# Redesigning a minibinder against an FkbM methyltransferase domain

The target is a methyltransferase FkbM domain-containing protein from Eubacteriales.

Target sequence: MLYEDEEVFLDVGSCNLRDSIYLRDHCRHVKKVYAFEPDLENYKVCERNKETYQFPEVELLPFGAWSEDTTLHFSAVGSGTSCVNDNGEISVSVRAIDHVIPEEEQVTFIKMDIEGSELEALKGARHTIQRCKPKLAISLYHKPEDMTEIPLYIQSLVPEYKFYVRHHSNCYTETVFYAIFPH

Starting binder: MSKKERLKDQLKEIARELWKFLKEIRKRKGERDDEDADEIFEIIAELFIELINELIEIERKEEKEQ

Computed backbone of the complex, before any changes:
Amino acid sequence: MLYEDEEVFLDVGSCNLRDSIYLRDHCRHVKKVYAFEPDLENYKVCERNKETYQFPEVELLPFGAWSEDTTLHFSAVGSGTSCVNDNGEISVSVRAIDHVIPEEEQVTFIKMDIEGSELEALKGARHTIQRCKPKLAISLYHKPEDMTEIPLYIQSLVPEYKFYVRHHSNCYTETVFYAIFPH
Amino acid sequence: MSKKERLKDQLKEIARELWKFLKEIRKRKGERDDEDADEIFEIIAELFIELINELIEIERKEEKEQ
């Protein structure tokens, strides 16, 4: 991964802030992190890790990423989330990234691991992506159609993006789809 | 469904299978070092990317025709 001299990172679906900490340890400088985590228990883990690793550049955001600002509702059956309402439903507060990120912010790197919400989150980030052309790291996990629709959508935003697939074997094994703007 | 649409759907199915295979190769490699698994991963990753690029070209042609 070729890092910029200064990174502004969107950690979408942060879970535990470890990806942001990894970036800080491996790039030259992290100016700012926006960490999106709608799950209360995961958010508390992010808070503890922010303090433990002394990471003041992180702004923790207690909502997920989506195509618009809304509240999503779904069944709590088998869910581990803390947002269950009186009807046995999970309520997840979400925002469009374009509504959260200031227009003057030059975003350099976006990582998304949000268990099937990636396409909607990309739609909500379309202006930020077109403006900044950040490195994208997307986990293609849940929906069979996302494995092709996500790359097609990303290309439609920035036709110059080049695509890569990498495998990360440290601590946690995962296969990641990358889009990188050529210089 | 036209022949062109059926071909596009078939390419999408192949891409999905390639991605699933990429995930499976690395699960086993992550447990043990295997130079053959690394070589196979690189080959399949390249094929996946080429297939995505082909799907992009099909979509671009459809947009021009509309």

All structures and binding effects described here come from computation, and none is an experimental measurement.

1. What does Asn53Leu do to the starting binder? Asn53, on the binder's second helix, only grazes the target's Phe163. The design is predicted to bind far worse, so the starting sequence remains the running best. No reliable pose emerges, and such a faint original contact does not explain so large a loss.

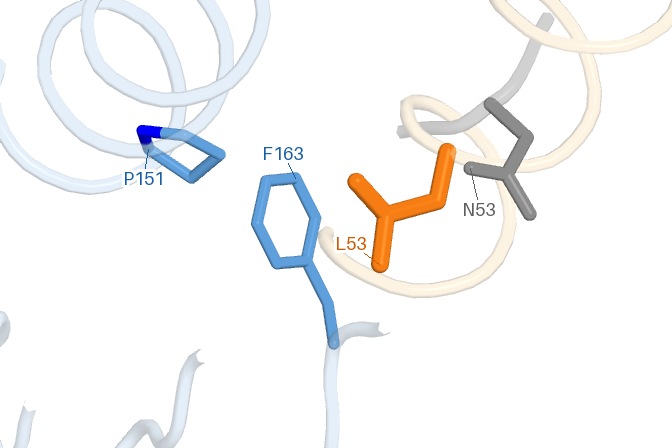
Asn53Leu near target Pro151 and Phe163, with the old side chain in gray, the new one in orange and target residues in blue. Only one of the repeated predictions is pictured each time, with dashes for its possible hydrogen bonds; some don't hold up in repeat predictions, and the text doesn't count them.

2. Does Leu11Phe make a difference? Leu11, on the binder's first helix, has no lasting contact with the target. Predicted binding is about the same, and the substitution is left behind. Phenylalanine makes no steady contact either, which probably explains the indifference.

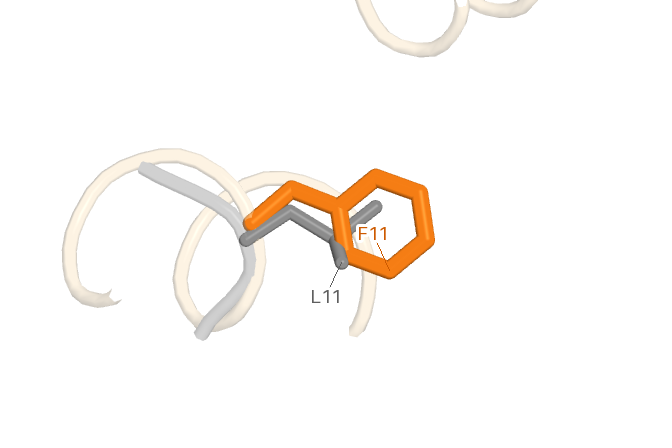
Leu11Phe, with no target residue close enough to draw.

3. How does Arg16Gln + Ile49Met fare? Arg16, on the first helix, lies against target Pro144 and Met147, while Ile49, on the second, covers the target strand at Phe163, Tyr164 and Val165. The pair is expected to hurt and is dropped. The complex cannot be modelled with confidence, and this design alone cannot divide the blame.

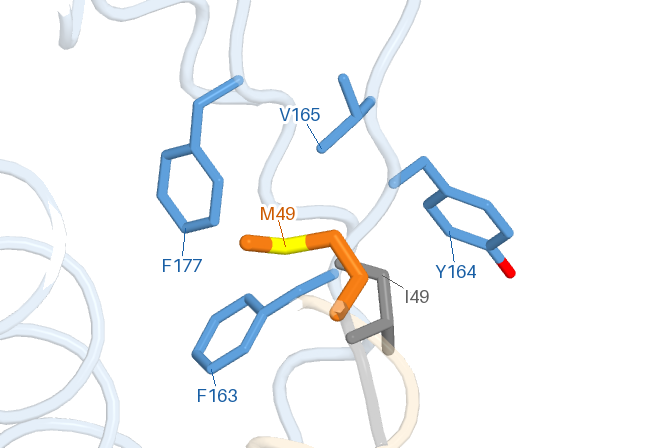
Ile49Met beside target Phe163, Tyr164, Val165 and Phe177.

4. What about Ile49Met by itself? It replaces the branched side chain resting on target residues 163 to 165 with a flexible one. This design is also predicted to bind worse than the running best. Methionine keeps those contacts and reaches target Phe177, but the binder's Trp19 and Phe48 both lose that ring. The longer side chain may gain its contact at its neighbors' expense.

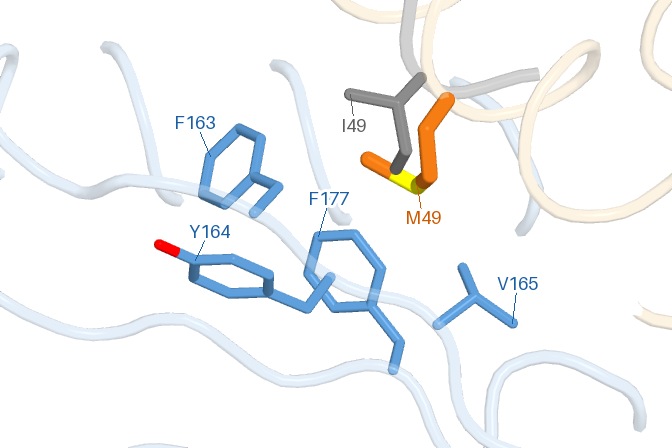
Ile49Met with target Phe163, Tyr164, Val165 and Phe177.

5. What follows from Lys12Phe + Leu22Ile, both on the first helix? Lys12 touches target Thr148 and forms a salt bridge with Glu149, while Leu22 brushes target Val165 and Thr175. Together they are expected to hurt badly, and neither is kept. There is no dependable pose to inspect. Phenylalanine cannot form the salt bridge, but the isoleucine may contribute too.

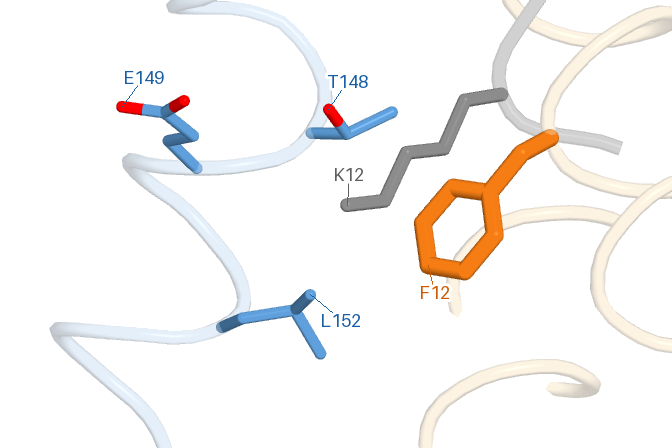
Lys12Phe near target Thr148, Glu149 and Leu152.

6. How does the binder respond to Lys23Gln + Arg60Gln? Lys23 rests on the target's Tyr141, and Arg60, late in the second helix, scarcely reaches the target's Gln155. The design is predicted to bind about as well as the running best, which stays in place. Each glutamine reproduces the old contact, suggesting that neither depends on a positive charge.

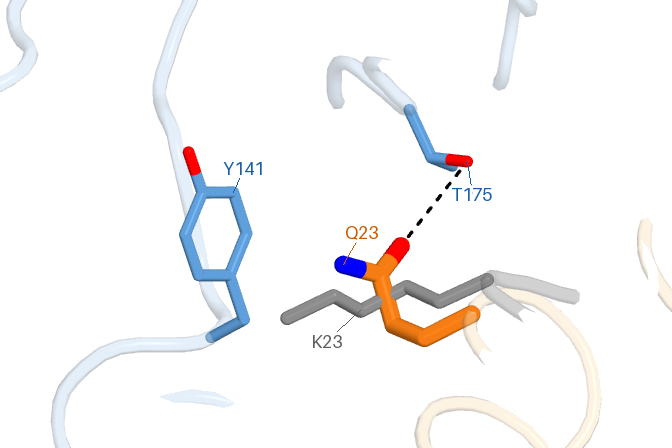
Lys23Gln with target Tyr141 and Thr175.

7. What is the effect of Leu55Trp? Leu55 sits on the second helix against target Thr148. The substitution is expected to make little difference and is not adopted. Tryptophan adds target Leu152, and the binder's Ile49 and Ile56 pick up target Phe177 and Pro151, respectively. However, Lys12 loses its salt bridge to the target, so the gains and the loss may cancel.

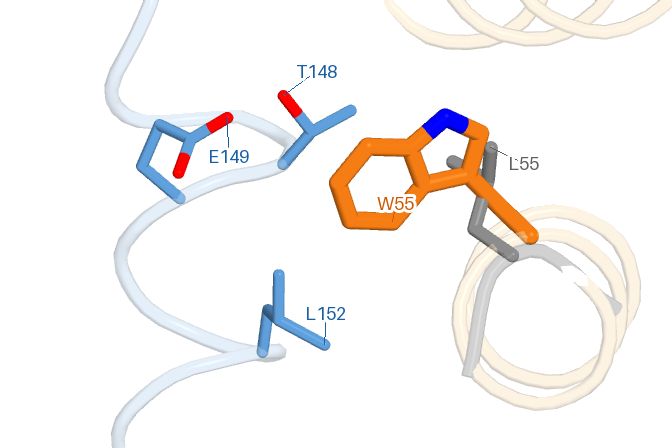
Leu55Trp beside target Thr148, Glu149 and Leu152.

8. Where does Leu22Gln + Phe41Ile lead? Leu22 lightly touches target Val165 and Thr175, and Phe41, on the second helix, packs against target Arg166, His167 and Thr175. The result is predicted to bind worse and is set aside. Its pose is uncertain, so either the added polarity at 22 or the missing ring at 41 could be responsible.

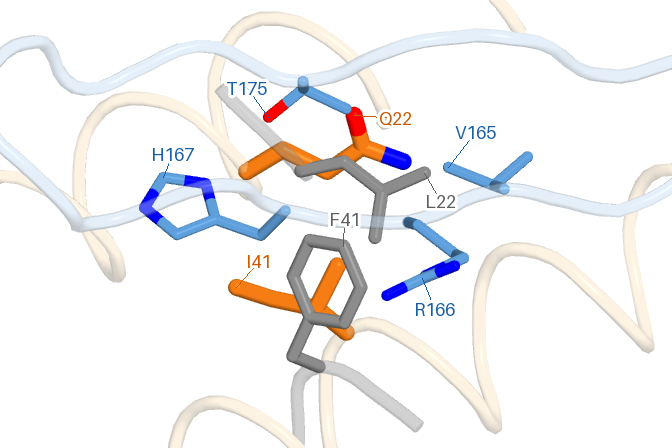
Phe41Ile and Leu22Gln laid onto the earlier design's pose, with target Val165, Arg166, His167 and Thr175.

9. What happens with Lys12Leu alone? Lys12 contacts target Thr148 and pairs with the negative charge of Glu149. The substitution is expected to hurt, so lysine stays. Leucine still touches Thr148 but cannot make the salt bridge, and several other contacts rearrange. Losing the charge pair is a plausible cause that also fits the earlier design carrying Phe12.

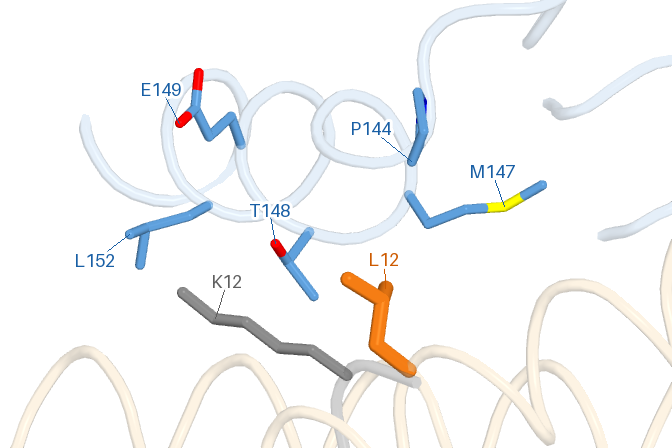
Lys12Leu among target Pro144, Met147, Thr148, Glu149 and Leu152.

10. How does Trp19Tyr play out? Trp19, in the middle of the first helix, hydrogen-bonds to the backbone of target Leu140 and packs against that residue, Met147, Val165, Thr175 and Phe177. The design is predicted to bind better and becomes the running best. Tyrosine gives up that hydrogen bond and Phe177 but keeps the other packing. Meanwhile, the binder's Arg16 gains a hydrogen bond to target Thr148, and its Lys20 reaches target Met147. The smaller ring may let the helix settle more comfortably.

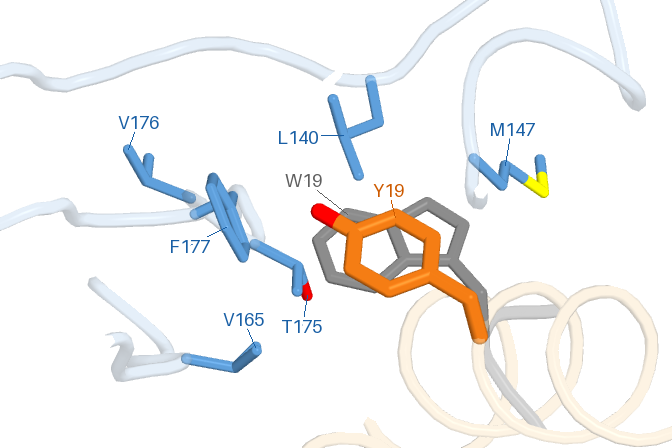
Trp19Tyr with target Leu140, Met147, Val165, Thr175, Val176 and Phe177.

11. With Tyr19 in place, what does Arg16Tyr + Phe48Val do? Arg16 now packs along target Pro144, Glu145 and Met147 and hydrogen-bonds to Thr148 and the Pro144 backbone. Phe48, on the second helix, touches target Val165 and Phe177. Predicted binding is far worse, and both are discarded. No convincing pose is found. Removing a polar anchor and shrinking a hydrophobic side chain could each be costly, but their effects are not separated.

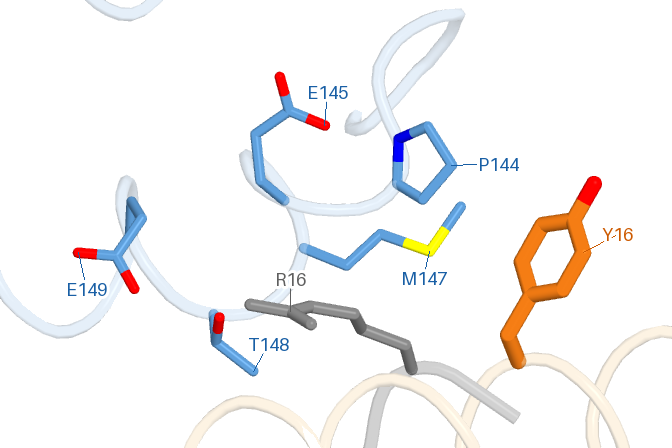
Arg16Tyr laid onto the earlier design's pose, with target Pro144, Glu145, Met147, Thr148 and Glu149.

12. What comes of Phe41Gln? In the running best, Phe41 spans target Val165, Arg166, His167 and Thr175. The substitution is expected to hurt and goes no further. Glutamine holds only His167, and the binder's Tyr19 loses target Val165, although its Ala45 and Ile49 pick that residue up. This patch seems to prefer a broad aromatic face.

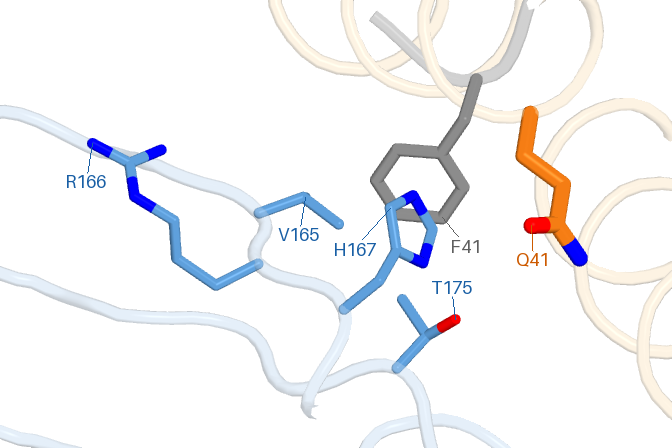
Phe41Gln against target Val165, Arg166, His167 and Thr175.

13. What does Arg26Thr change? Arg26, toward the end of the first helix, leans on target His167. This design is predicted to bind better and takes over as the running best. Threonine keeps His167, adds target Thr173 and Glu174, and hydrogen-bonds to Thr175. The binder's Leu22, Lys29 and Phe48 also gain contacts, though Arg16 loses its bond to target Thr148. A short side chain with a hydroxyl probably fits this polar surface more closely than arginine does.

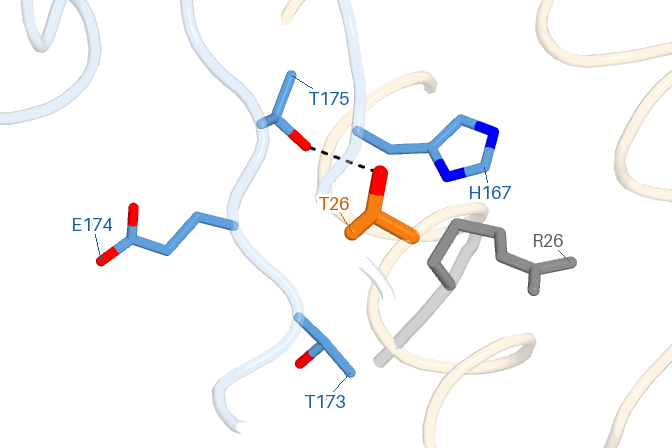
Arg26Thr with target His167, Thr173, Glu174 and Thr175.

14. How does Phe48Tyr + Glu59Ile compare? Phe48 now contacts target Leu140, Val165 and Phe177, while Glu59, late in the second helix, just skims target Leu152. The pair is expected to help, and both join Tyr19 and Thr26 in the running best. Tyr48 lets go of Leu140 but keeps the other two and hydrogen-bonds to the backbone of target Met147. Ile59 packs against Leu152, a natural hydrophobic partner. The binder's Arg16 also regains its bond to target Thr148 and forms a salt bridge with Glu149. Either substitution, or both, could account for the gain.

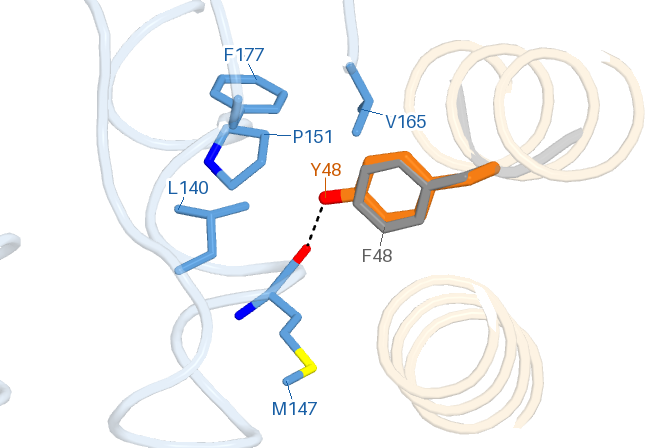
Phe48Tyr among target Leu140, Met147, Pro151, Val165 and Phe177.

15. What does Tyr48Trp do at the same site? Tyr48 bridges the target's Met147 backbone and its Val165 and Phe177 side chains. The design is predicted to bind far worse, so tyrosine remains. Tryptophan still bonds to that backbone, but it packs against target Met147 and Thr148 in place of Val165 and Phe177. The pose shifts, and the binder's Arg16 loses several contacts. The double ring is probably too bulky to sit where tyrosine does.

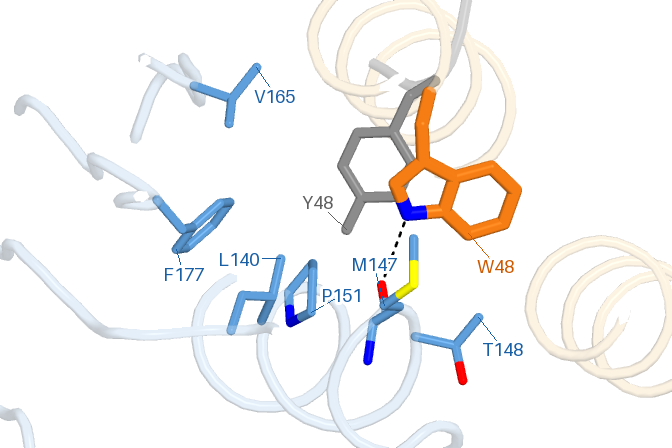
Tyr48Trp with target Leu140, Met147, Thr148, Pro151, Val165 and Phe177.

16. What is the outcome of Thr26Ala + Phe41Leu? Thr26 touches target His167, Thr173 and Glu174 and bonds to Thr175, while Phe41 covers target residues 165 to 167 and Thr175. The combination is expected to hurt and is not carried forward. Each new side chain retains only His167, and the binder's Leu22 slips off target Val165. The lost hydroxyl and the lost ring may both matter.

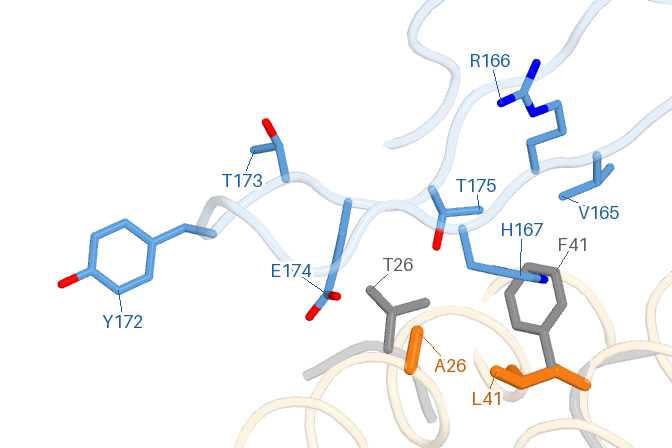
Thr26Ala and Phe41Leu near target Val165, Arg166, His167, Tyr172, Thr173, Glu174 and Thr175.

17. What does Ala15Gly do? Ala15, on the first helix, makes only glancing contact with target Thr148. The design is predicted to bind far worse, leaving the running best unchanged. The pose moves: the binder's Tyr19 reaches target residues 141 to 143, while its Arg16 loses target Pro144, Glu145 and Met147. Glycine tends to destabilize helices, so the methyl group may matter more for the binder's shape than for direct contact.

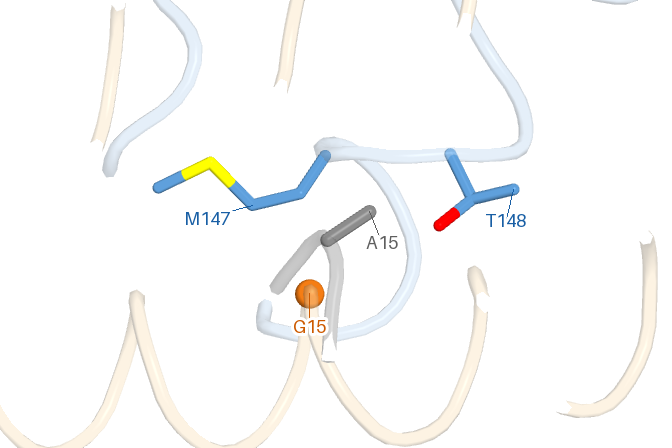
Ala15Gly beside target Met147 and Thr148.

The best design overall is design 14, carrying Trp19Tyr + Arg26Thr + Phe48Tyr + Glu59Ile. It is predicted to bind far better than the starting binder, with a confidently modelled interface.

Final binder: MSKKERLKDQLKEIARELYKFLKEITKRKGERDDEDADEIFEIIAELYIELINELIEIIRKEEKEQ

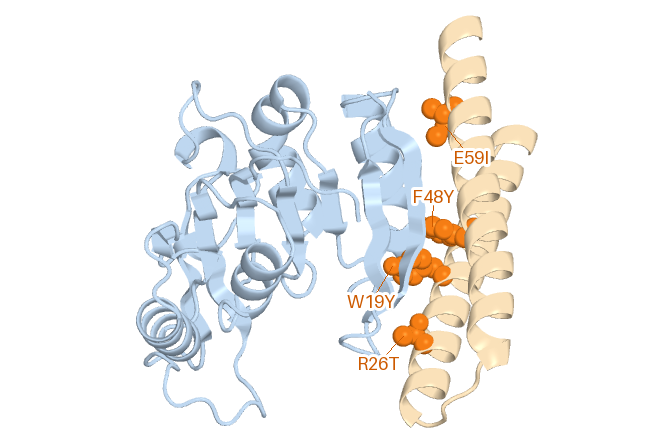
The final complex, with the target in pale blue, the binder in pale orange and side chains that differ from the start as orange spheres.

The predictions favor a binder that covers the target's hydrophobic patch around Leu140, Met147, Val165 and Phe177 with single aromatic rings. Tyrosine suits binder position 19 and, accompanied by Ile59, position 48. The binder's Phe41 extends this cover toward target His167, and its Ile49 and Ile52 pack around target Phe163.

On the polar edges, the models favor positive side chains at binder positions 12 and 16, facing target Glu149, and a small hydrogen-bonding threonine at 26, facing target Thr175. They argue against tryptophan at 48, glycine at 15, leucine at 12 or 53, methionine at 49 and giving up the ring at 41.